Student: How does a small helical protein grip a site that mixes exposed aromatic rings with polar loops? The rings offer greasy surface, but any backbone group buried along the way needs a hydrogen-bond partner. The target is a C-type lysozyme inhibitor domain-containing protein from Chromobacterium.

Target sequence: MKNKLLLPLALLPVLAWADCGAGAKTVFACTTKAGKKVELCDAGKTIRYAFGKPGAPEIALSVERKRASTGQWTGVGSPSYTVNVPNGDTVYTVFWGVDRNVESLPVEAGVHVYVKEKWAATVYCSGKKPILQEMEDIKLPAEVI

Starting minibinder: MSDEEIIKKIKKLLDEIDKDPNNEEKQEEAEKELDKLGKKHGKTKPFKGLFPPVYHVLKFNKHLDDEDFLKVILKILE

A model of the two together, with the target as the first chain:
């Protein structure tokens, strides 16, 4: 018998990233079309952003609340909400919106990535997985447009 | 150009940007058309360097008729 036995890797259940934990509120969460997770937490003094595979984030940020900002588009047309999380020259904009002008009321949500104020990438939430959105009326500095 | 012609061009550019978000030429062209429309309506505020937040508001409202879409644009440019 010359075959090497490969130890089976323990098949761990796909661990949800820890939710925001005690003392923090989940204000956005989704699974992307590529199967990665986006999570935005309000921890009071800080806003936390994480992106990546469950249990192995590629990006994990904690910024002072005053450095984050929010877009609250209501009153005219379709509603949309954003939270902007800066990291040096990069800004991660978590977004959620619904098109009220289409009967099916389609939702679009995800994260835009801006590098040096240029749109570099967009990651969309899967339309087949639950999207948690609690960014409406979040108390953050208003984004400047 | 009439407001309707400018708005039609903006909506077409938004569709092109949605397909290719990294296309800086199309982003700049859309910004120029938005500035043109704002100037026609007495706005002097320039765009900030965060065009994609503006893009989201416009994208979610592009199915409005031209009059209401113009209101959205002018609110952005306040």
């Amino acid at each position: 018998m010359k075959n090497k036995l490969l130890l089976p890797l323990a098949l761990l259940p796909v661990l949800a990233w820890a939710d925001c934990g005690a003392g923090a509120k989940t204000v956005f969460a989704c699974t992307t079309k590529a199967g990665k997770k986006v999570e935005l937490c309000d921890a009071g003094k800080t806003i936390r952003y994480a992106f990546g595979k469950p249990g192995a984030p590629e990006i994990a940020l904690s910024v002072e609340r005053k450095r984050a900002s929010t877009g609250q588009w209501t009153g005219v047309g379709s509603p949309s909400y954003t939270v902007n999380v800066p990291n040096g020259d990069t800004v991660y904009t978590v977004f959620w919106g619904v098109d009220r002008n289409v009967e099916s009321l389609p939702v679009e949500a995800g994260v835009h990535v801006y590098v040096k104020e240029k749109w570099a990438a967009t990651v969309y939430c899967s339309g087949k997985k639950p999207i948690l959105q609690e960014m409406e009326d979040i108390k953050l500095p208003a984004e400047v447009i | 150009m009439s407001d309707e012609e400018i708005i039609k061009k903006i909506k077409k550019l938004l569709d092109e940007i949605d397909k290719d978000p990294n296309n800086e030429e199309k982003q700049e062209e859309a910004e120029k058309e938005l500035d043109k429309l704002g100037k026609k309506h007495g706005k002097t505020k320039p765009f900030k360097g965060l065009f994609p937040p503006v893009y989201h508001v416009l994208k979610f409202n592009k199915h409005l008729d031209d009059e209401d879409f113009l209101k959205v644009i002018l609110k952005i440019l306040e």

Tutor: Nothing here is measured, since structures and outcomes alike come from a model's predictions. The binder's third helix lies across the target's strands, from Tyr114 and Trp119 to the loop around Ser78, while its fourth helix meets target Trp73. Every swap is in the binder, and each step is compared with the running best, initially the starting design.

Student: What does H56F+F60H do?

Tutor: It ranks lower. Both positions are on the third helix, where His56 hydrogen-bonds to target His112 and Phe60 rests against target Ser80, Gly97 and Glu108. Phenylalanine cannot make the histidine's hydrogen bond, but the variant has no reliable placement, so the cause stays open.

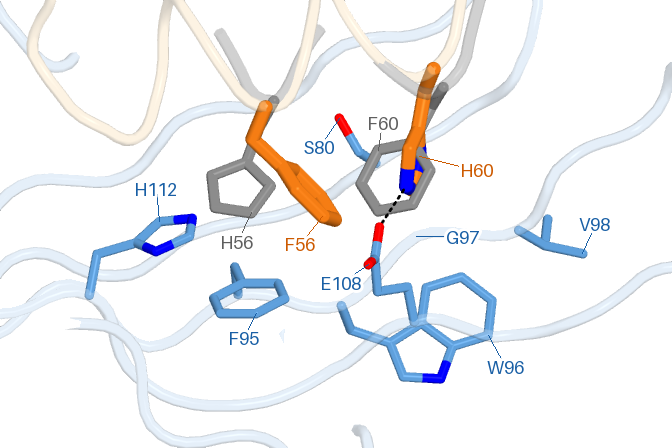
F60H and H56F near target Phe95, Gly97 and His112, with old side chains gray, new ones orange and target residues blue. These views use one predicted model apiece and draw its polar contacts as dashes; the description keeps to bonds found in a majority of the models.

Student: And F60H+L64S?

Tutor: Predicted binding is weaker. Phe60 becomes more polar, and Leu64, in the loop after the third helix, gives up the bulk that touches target Asn101. The model cannot place this variant with confidence either.

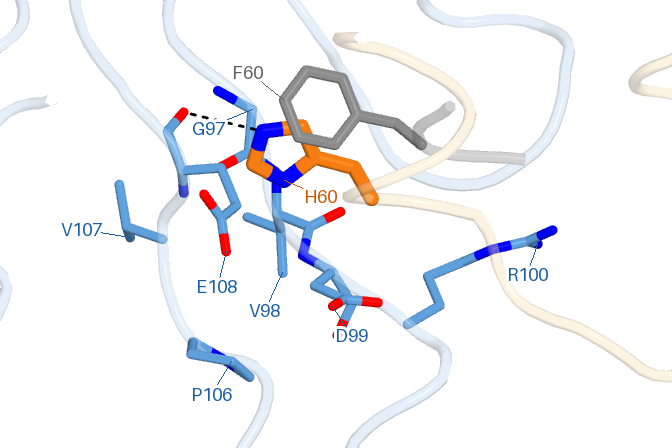
F60H beside target Gly97, Val98 and Glu108.

Student: How about Y55I+N61Q?

Tutor: The predicted effect is negative. On the third helix, Tyr55 leans on target Trp119, and Asn61 hydrogen-bonds to the backbone of target Ser78. Losing the ring or lengthening the amide could spoil the fit, though the new pose is too uncertain to tell.

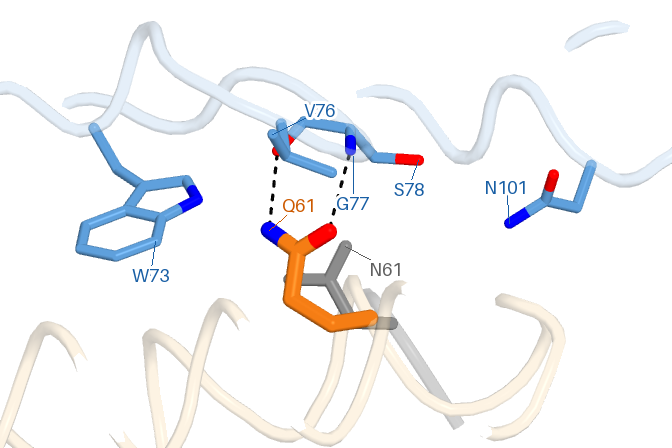
N61Q near target Gly77 and Ser78.

Student: What happens with Q27W+H56M?

Tutor: The modelled interface deteriorates, and no dependable pose emerges. Gln27, on the second helix, already touches target Trp119, so a tryptophan may lack room. Methionine offers neither the ring of His56 nor a comparable hydrogen bond to target His112.

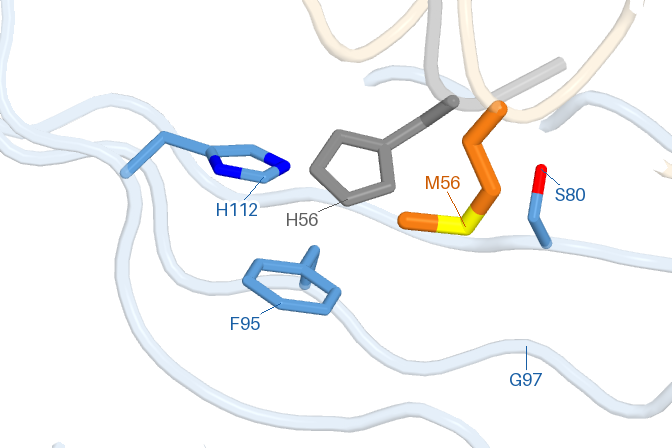
H56M near target Phe95 and His112.

Student: What about E24D+F60S+K75L?

Tutor: This ranks lower, with its placement unresolved. Glu24 on the second helix forms a salt bridge with target Lys118, and aspartate has less reach. Serine removes the ring at 60. Lys75 on the fourth helix hydrogen-bonds to the backbone of target Thr74, which a leucine side chain cannot do.

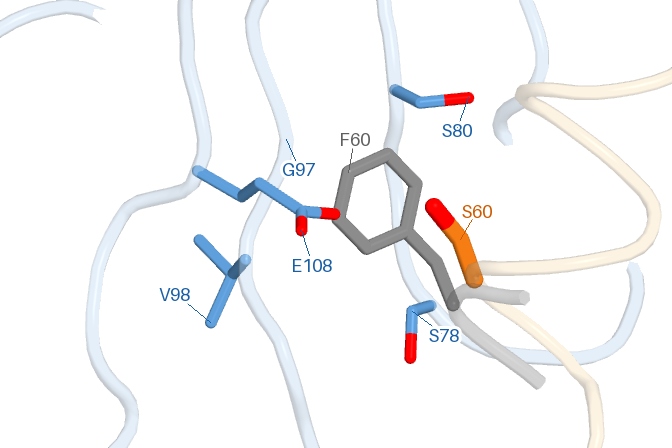
F60S beside target Ser80, Gly97 and Glu108.

Student: And K48F+V72F?

Tutor: Predicted binding is much weaker. Loop residue Lys48 touches target Ile145, and Val72 on the fourth helix sits against target Trp73. Both neighbours are hydrophobic, but that does not guarantee space for a ring. Crowding is only a guess, as the pose is uncertain.

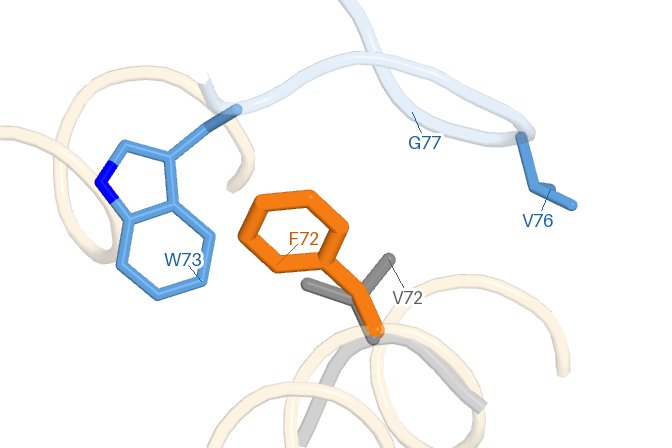
V72F near target Trp73 and Val76.

Student: How does P52L+V54S fare?

Tutor: It ranks lower, without a trustworthy pose. Early in the third helix, Pro52 nestles against target Tyr114 and Trp119, and Val54 meets target Ile145. Proline's rigid ring suits aromatic faces and serine is a poor partner for isoleucine, so either loss could matter.

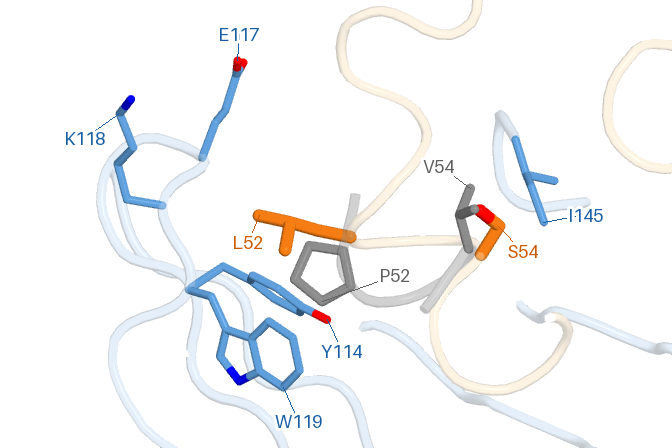
P52L and V54S near target Tyr114, Trp119 and Ile145.

Student: What about H56F+F60H+I76L?

Tutor: The predicted effect is negative. This is the first step's pair plus a change to Ile76, which touches target Trp73 from the fourth helix. Adding leucine does not rescue the pair here, and the placement remains doubtful.

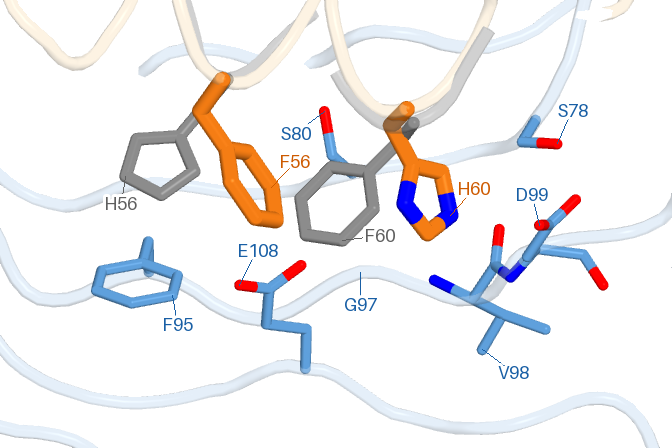
F60H and H56F near target Ser80, Phe95 and Gly97.

Student: And L64S+I76L?

Tutor: The modelled interface improves, making this the running best. Leu76 keeps the contact with target Trp73, while Ser64 only grazes target Asn101. Leucine generally suits a helix better than isoleucine, and serine suits an exposed loop, but the contacts do not explain the gain. Both swaps appeared earlier in losing combinations, so their company evidently matters.

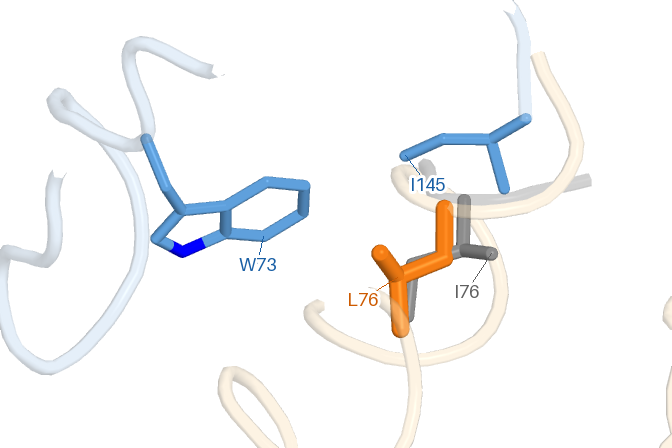
I76L beside target Trp73 and Ile145.

Student: From there, what does E24D+P53S do?

Tutor: Predicted binding is about unchanged, and the running best stays. Asp24 loses the salt bridge to target Lys118 and only brushes it. Pro53, on the third helix, skims target Glu143 in this design, and serine finds no lasting partner. Neither contact seems essential in this pose.

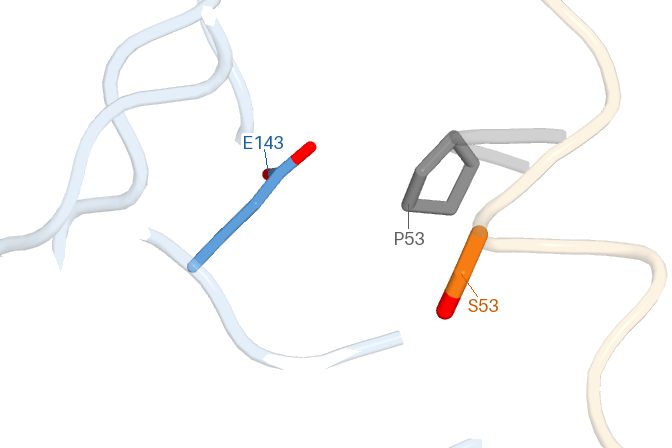
P53S near target Glu143.

Student: How about G49D+K59T?

Tutor: It ranks far lower, and the model cannot settle on a pose. Threonine removes the salt bridge from Lys59, on the third helix, to target Glu108. Gly49 has no consistent target contact, but glycine allows loop shapes that other residues strain to adopt, so it is a suspect too.

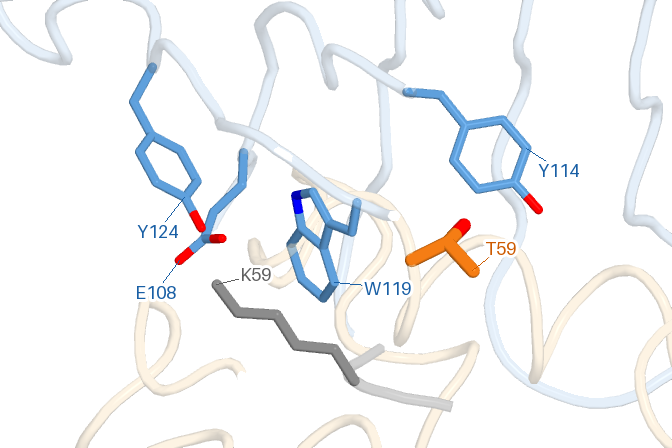
K59T near target Glu108, with the variant overlaid on the earlier design's pose.

Student: And K59P+S64F?

Tutor: The predicted effect is strongly negative. The bridge to target Glu108 goes again, and proline inside a helix tends to kink it. Phenylalanine adds bulk where Ser64 hardly reaches target Asn101. I suspect the proline, but the pose is unreliable and neither swap is isolated.

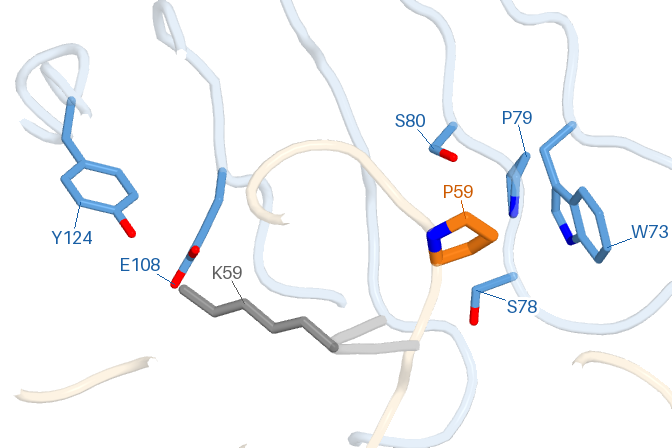
K59P near target Ser80 and Glu108, superimposed on the earlier design's pose.

Student: What comes of Q27F+K45I+V72M?

Tutor: Predicted binding is far weaker, with no convincing placement. Gln27 is only just in reach of target Trp119, loop residue Lys45 hydrogen-bonds to the backbone of target Ile145, and Val72 fits against target Trp73 and Val76. Both larger replacements for Val72 belong to big losses, hinting at limited room, though other swaps accompany each.

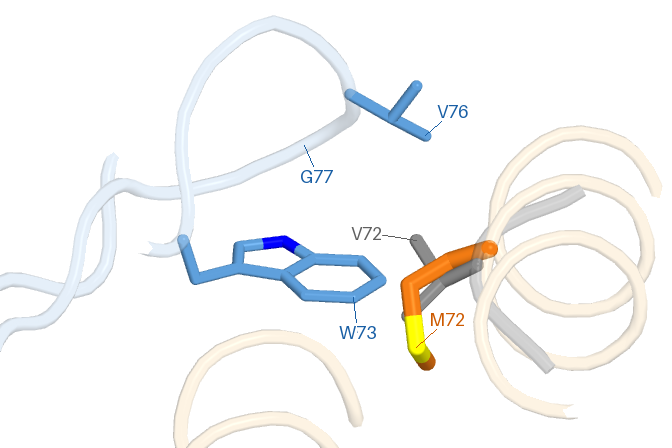
V72M near target Trp73 and Val76, laid onto the earlier design's pose.

Student: What about F60W+S64N+K71R?

Tutor: The modelled interface deteriorates sharply. Phe60 lies over target Ser80, Gly97, Val98 and Glu108, where tryptophan may be too large. Ser64 and the fourth helix's Lys71 make only glancing contacts, with target Asn101 and Val76 respectively. Without a credible pose, the size argument remains an inference.

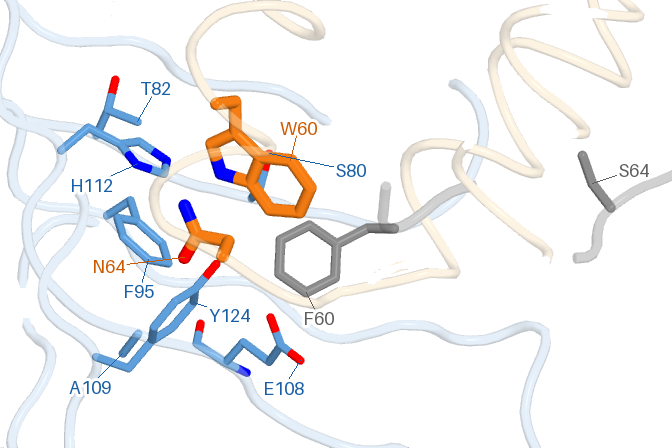
F60W and S64N with target Ser80, Phe95 and Glu108, overlaid on the earlier design's pose.

Student: And H56F+V57L+S64Y?

Tutor: This ranks higher and becomes the running best. His56 touches target Thr82 in the previous best, whereas Phe56 settles among target His112, Tyr114 and Trp119, a natural home for a ring. Leu57 keeps valine's contact with target Trp73. Tyr64 reaches target Gly77 and Asn101 and hydrogen-bonds to Ser78.

The binder also shifts, bringing Pro53 onto target Tyr114. It gives up Tyr55's contact with target Trp119, Lys59's salt bridge and Phe60's backbone hydrogen bond to target Ser78. The gain belongs to the three swaps together.

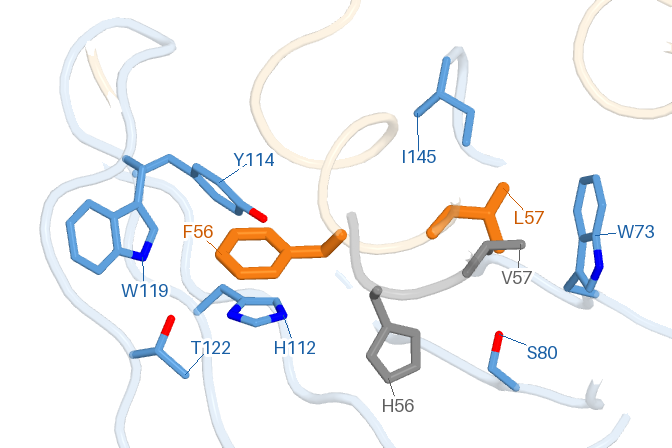
H56F and V57L among target Trp73, His112, Tyr114 and Trp119.

Student: What does F60H+Y64T do now?

Tutor: Predicted binding is stronger, so both swaps carry forward. His60 still covers target Ser80 and Gly97, and it hydrogen-bonds to the backbone at target Ser78, Pro79 and Val98. A flat ring with polar nitrogens suits such exposed backbone. Thr64 keeps the contact with target Gly77 but drops tyrosine's hydrogen bonds. Elsewhere, Lys75 gains a hydrogen bond to target Gln72's backbone, and Val72 leaves target Trp73.

Histidine at 60 featured in three earlier losses. One of those variants differs from this one only at 57 and 64, suggesting that these neighbours help decide whether it fits.

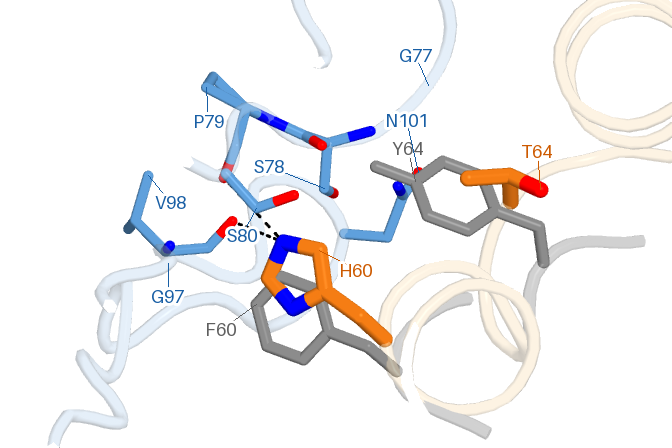
F60H and Y64T near target Gly77, Ser78, Pro79 and Val98.

Student: How about H60I+N61L+T64L?

Tutor: The predicted effect is heavily negative, and the pose becomes uncertain. His60 and Asn61 both hydrogen-bond to target backbone, including that of Ser78, and Thr64 rests on target Gly77. Hydrocarbon side chains cannot make those bonds, which plausibly leaves the target's loop covered but unsatisfied.

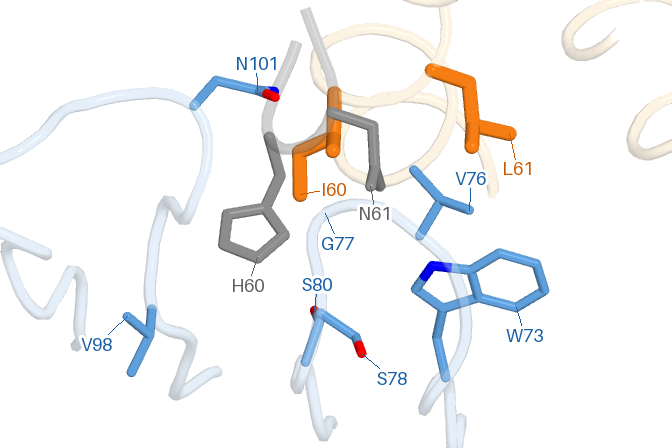
H60I and N61L near target Gly77, Ser78 and Val98.

Student: And L57Y+H63K?

Tutor: It ranks lower. Tyr57 keeps target Trp73, adds Ile145 and hydrogen-bonds to Glu143. However, the loop's His63 loses its hydrogen bond to target Asp99, and lysine merely lies against target Asn101. Binder Pro53 and Val54 leave target Ile145, while binder Lys45 and Leu50 reach it, Leu50 abandoning target Glu117. The new contacts apparently fail to repay the lost ones.

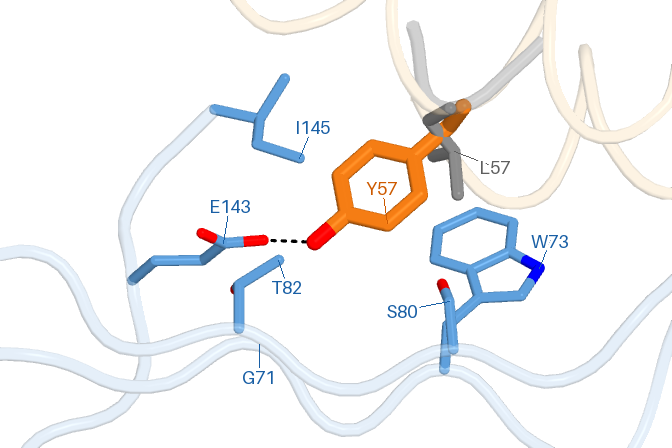
L57Y near target Trp73, Glu143 and Ile145.

Student: Which design is best overall?

Tutor: The one reached with F60H+Y64T, which carries H56F+V57L+F60H+L64T+I76L relative to the start. It ranks far higher than the starting design, and its interface is predicted with confidence.

Final sequence: MSDEEIIKKIKKLLDEIDKDPNNEEKQEEAEKELDKLGKKHGKTKPFKGLFPPVYFLLKHNKHTDDEDFLKVILKLLE

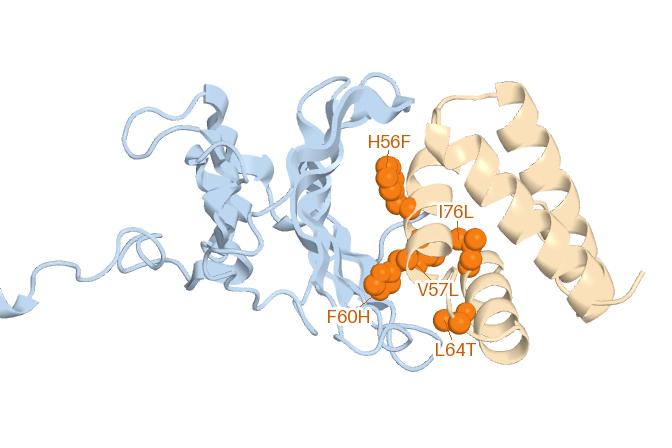
The whole final complex, with the target pale blue, the binder pale orange and side chains that differ from the start as orange spheres.

Student: So what does this target want from a binder?

Tutor: The predictions favor hydrophobic side chains on its aromatic patches and polar ones along its loops. That means a ring at binder position 56 for target His112, Tyr114 and Trp119, flanked by Pro52 on Tyr114. It also means leucines at 57 and 76 for target Trp73, and compact valines at 54 and 72 for target Ile145 and Val76 respectively.

On the polar side, they favor His60 and Asn61 for the backbone around target Ser78, His63 for target Asp99, and Lys75 for the backbone of target Gln72 and Thr74. Position 64 is more tolerant, with serine, tyrosine and threonine each appearing in an improved design.

They disfavor making 60 and 61 purely greasy, enlarging 72, placing tryptophan at 60 or putting proline in the middle of the third helix. Every step combines swaps, so these are preferences in context, and a residue that accompanies a loss in one setting can accompany a gain in another.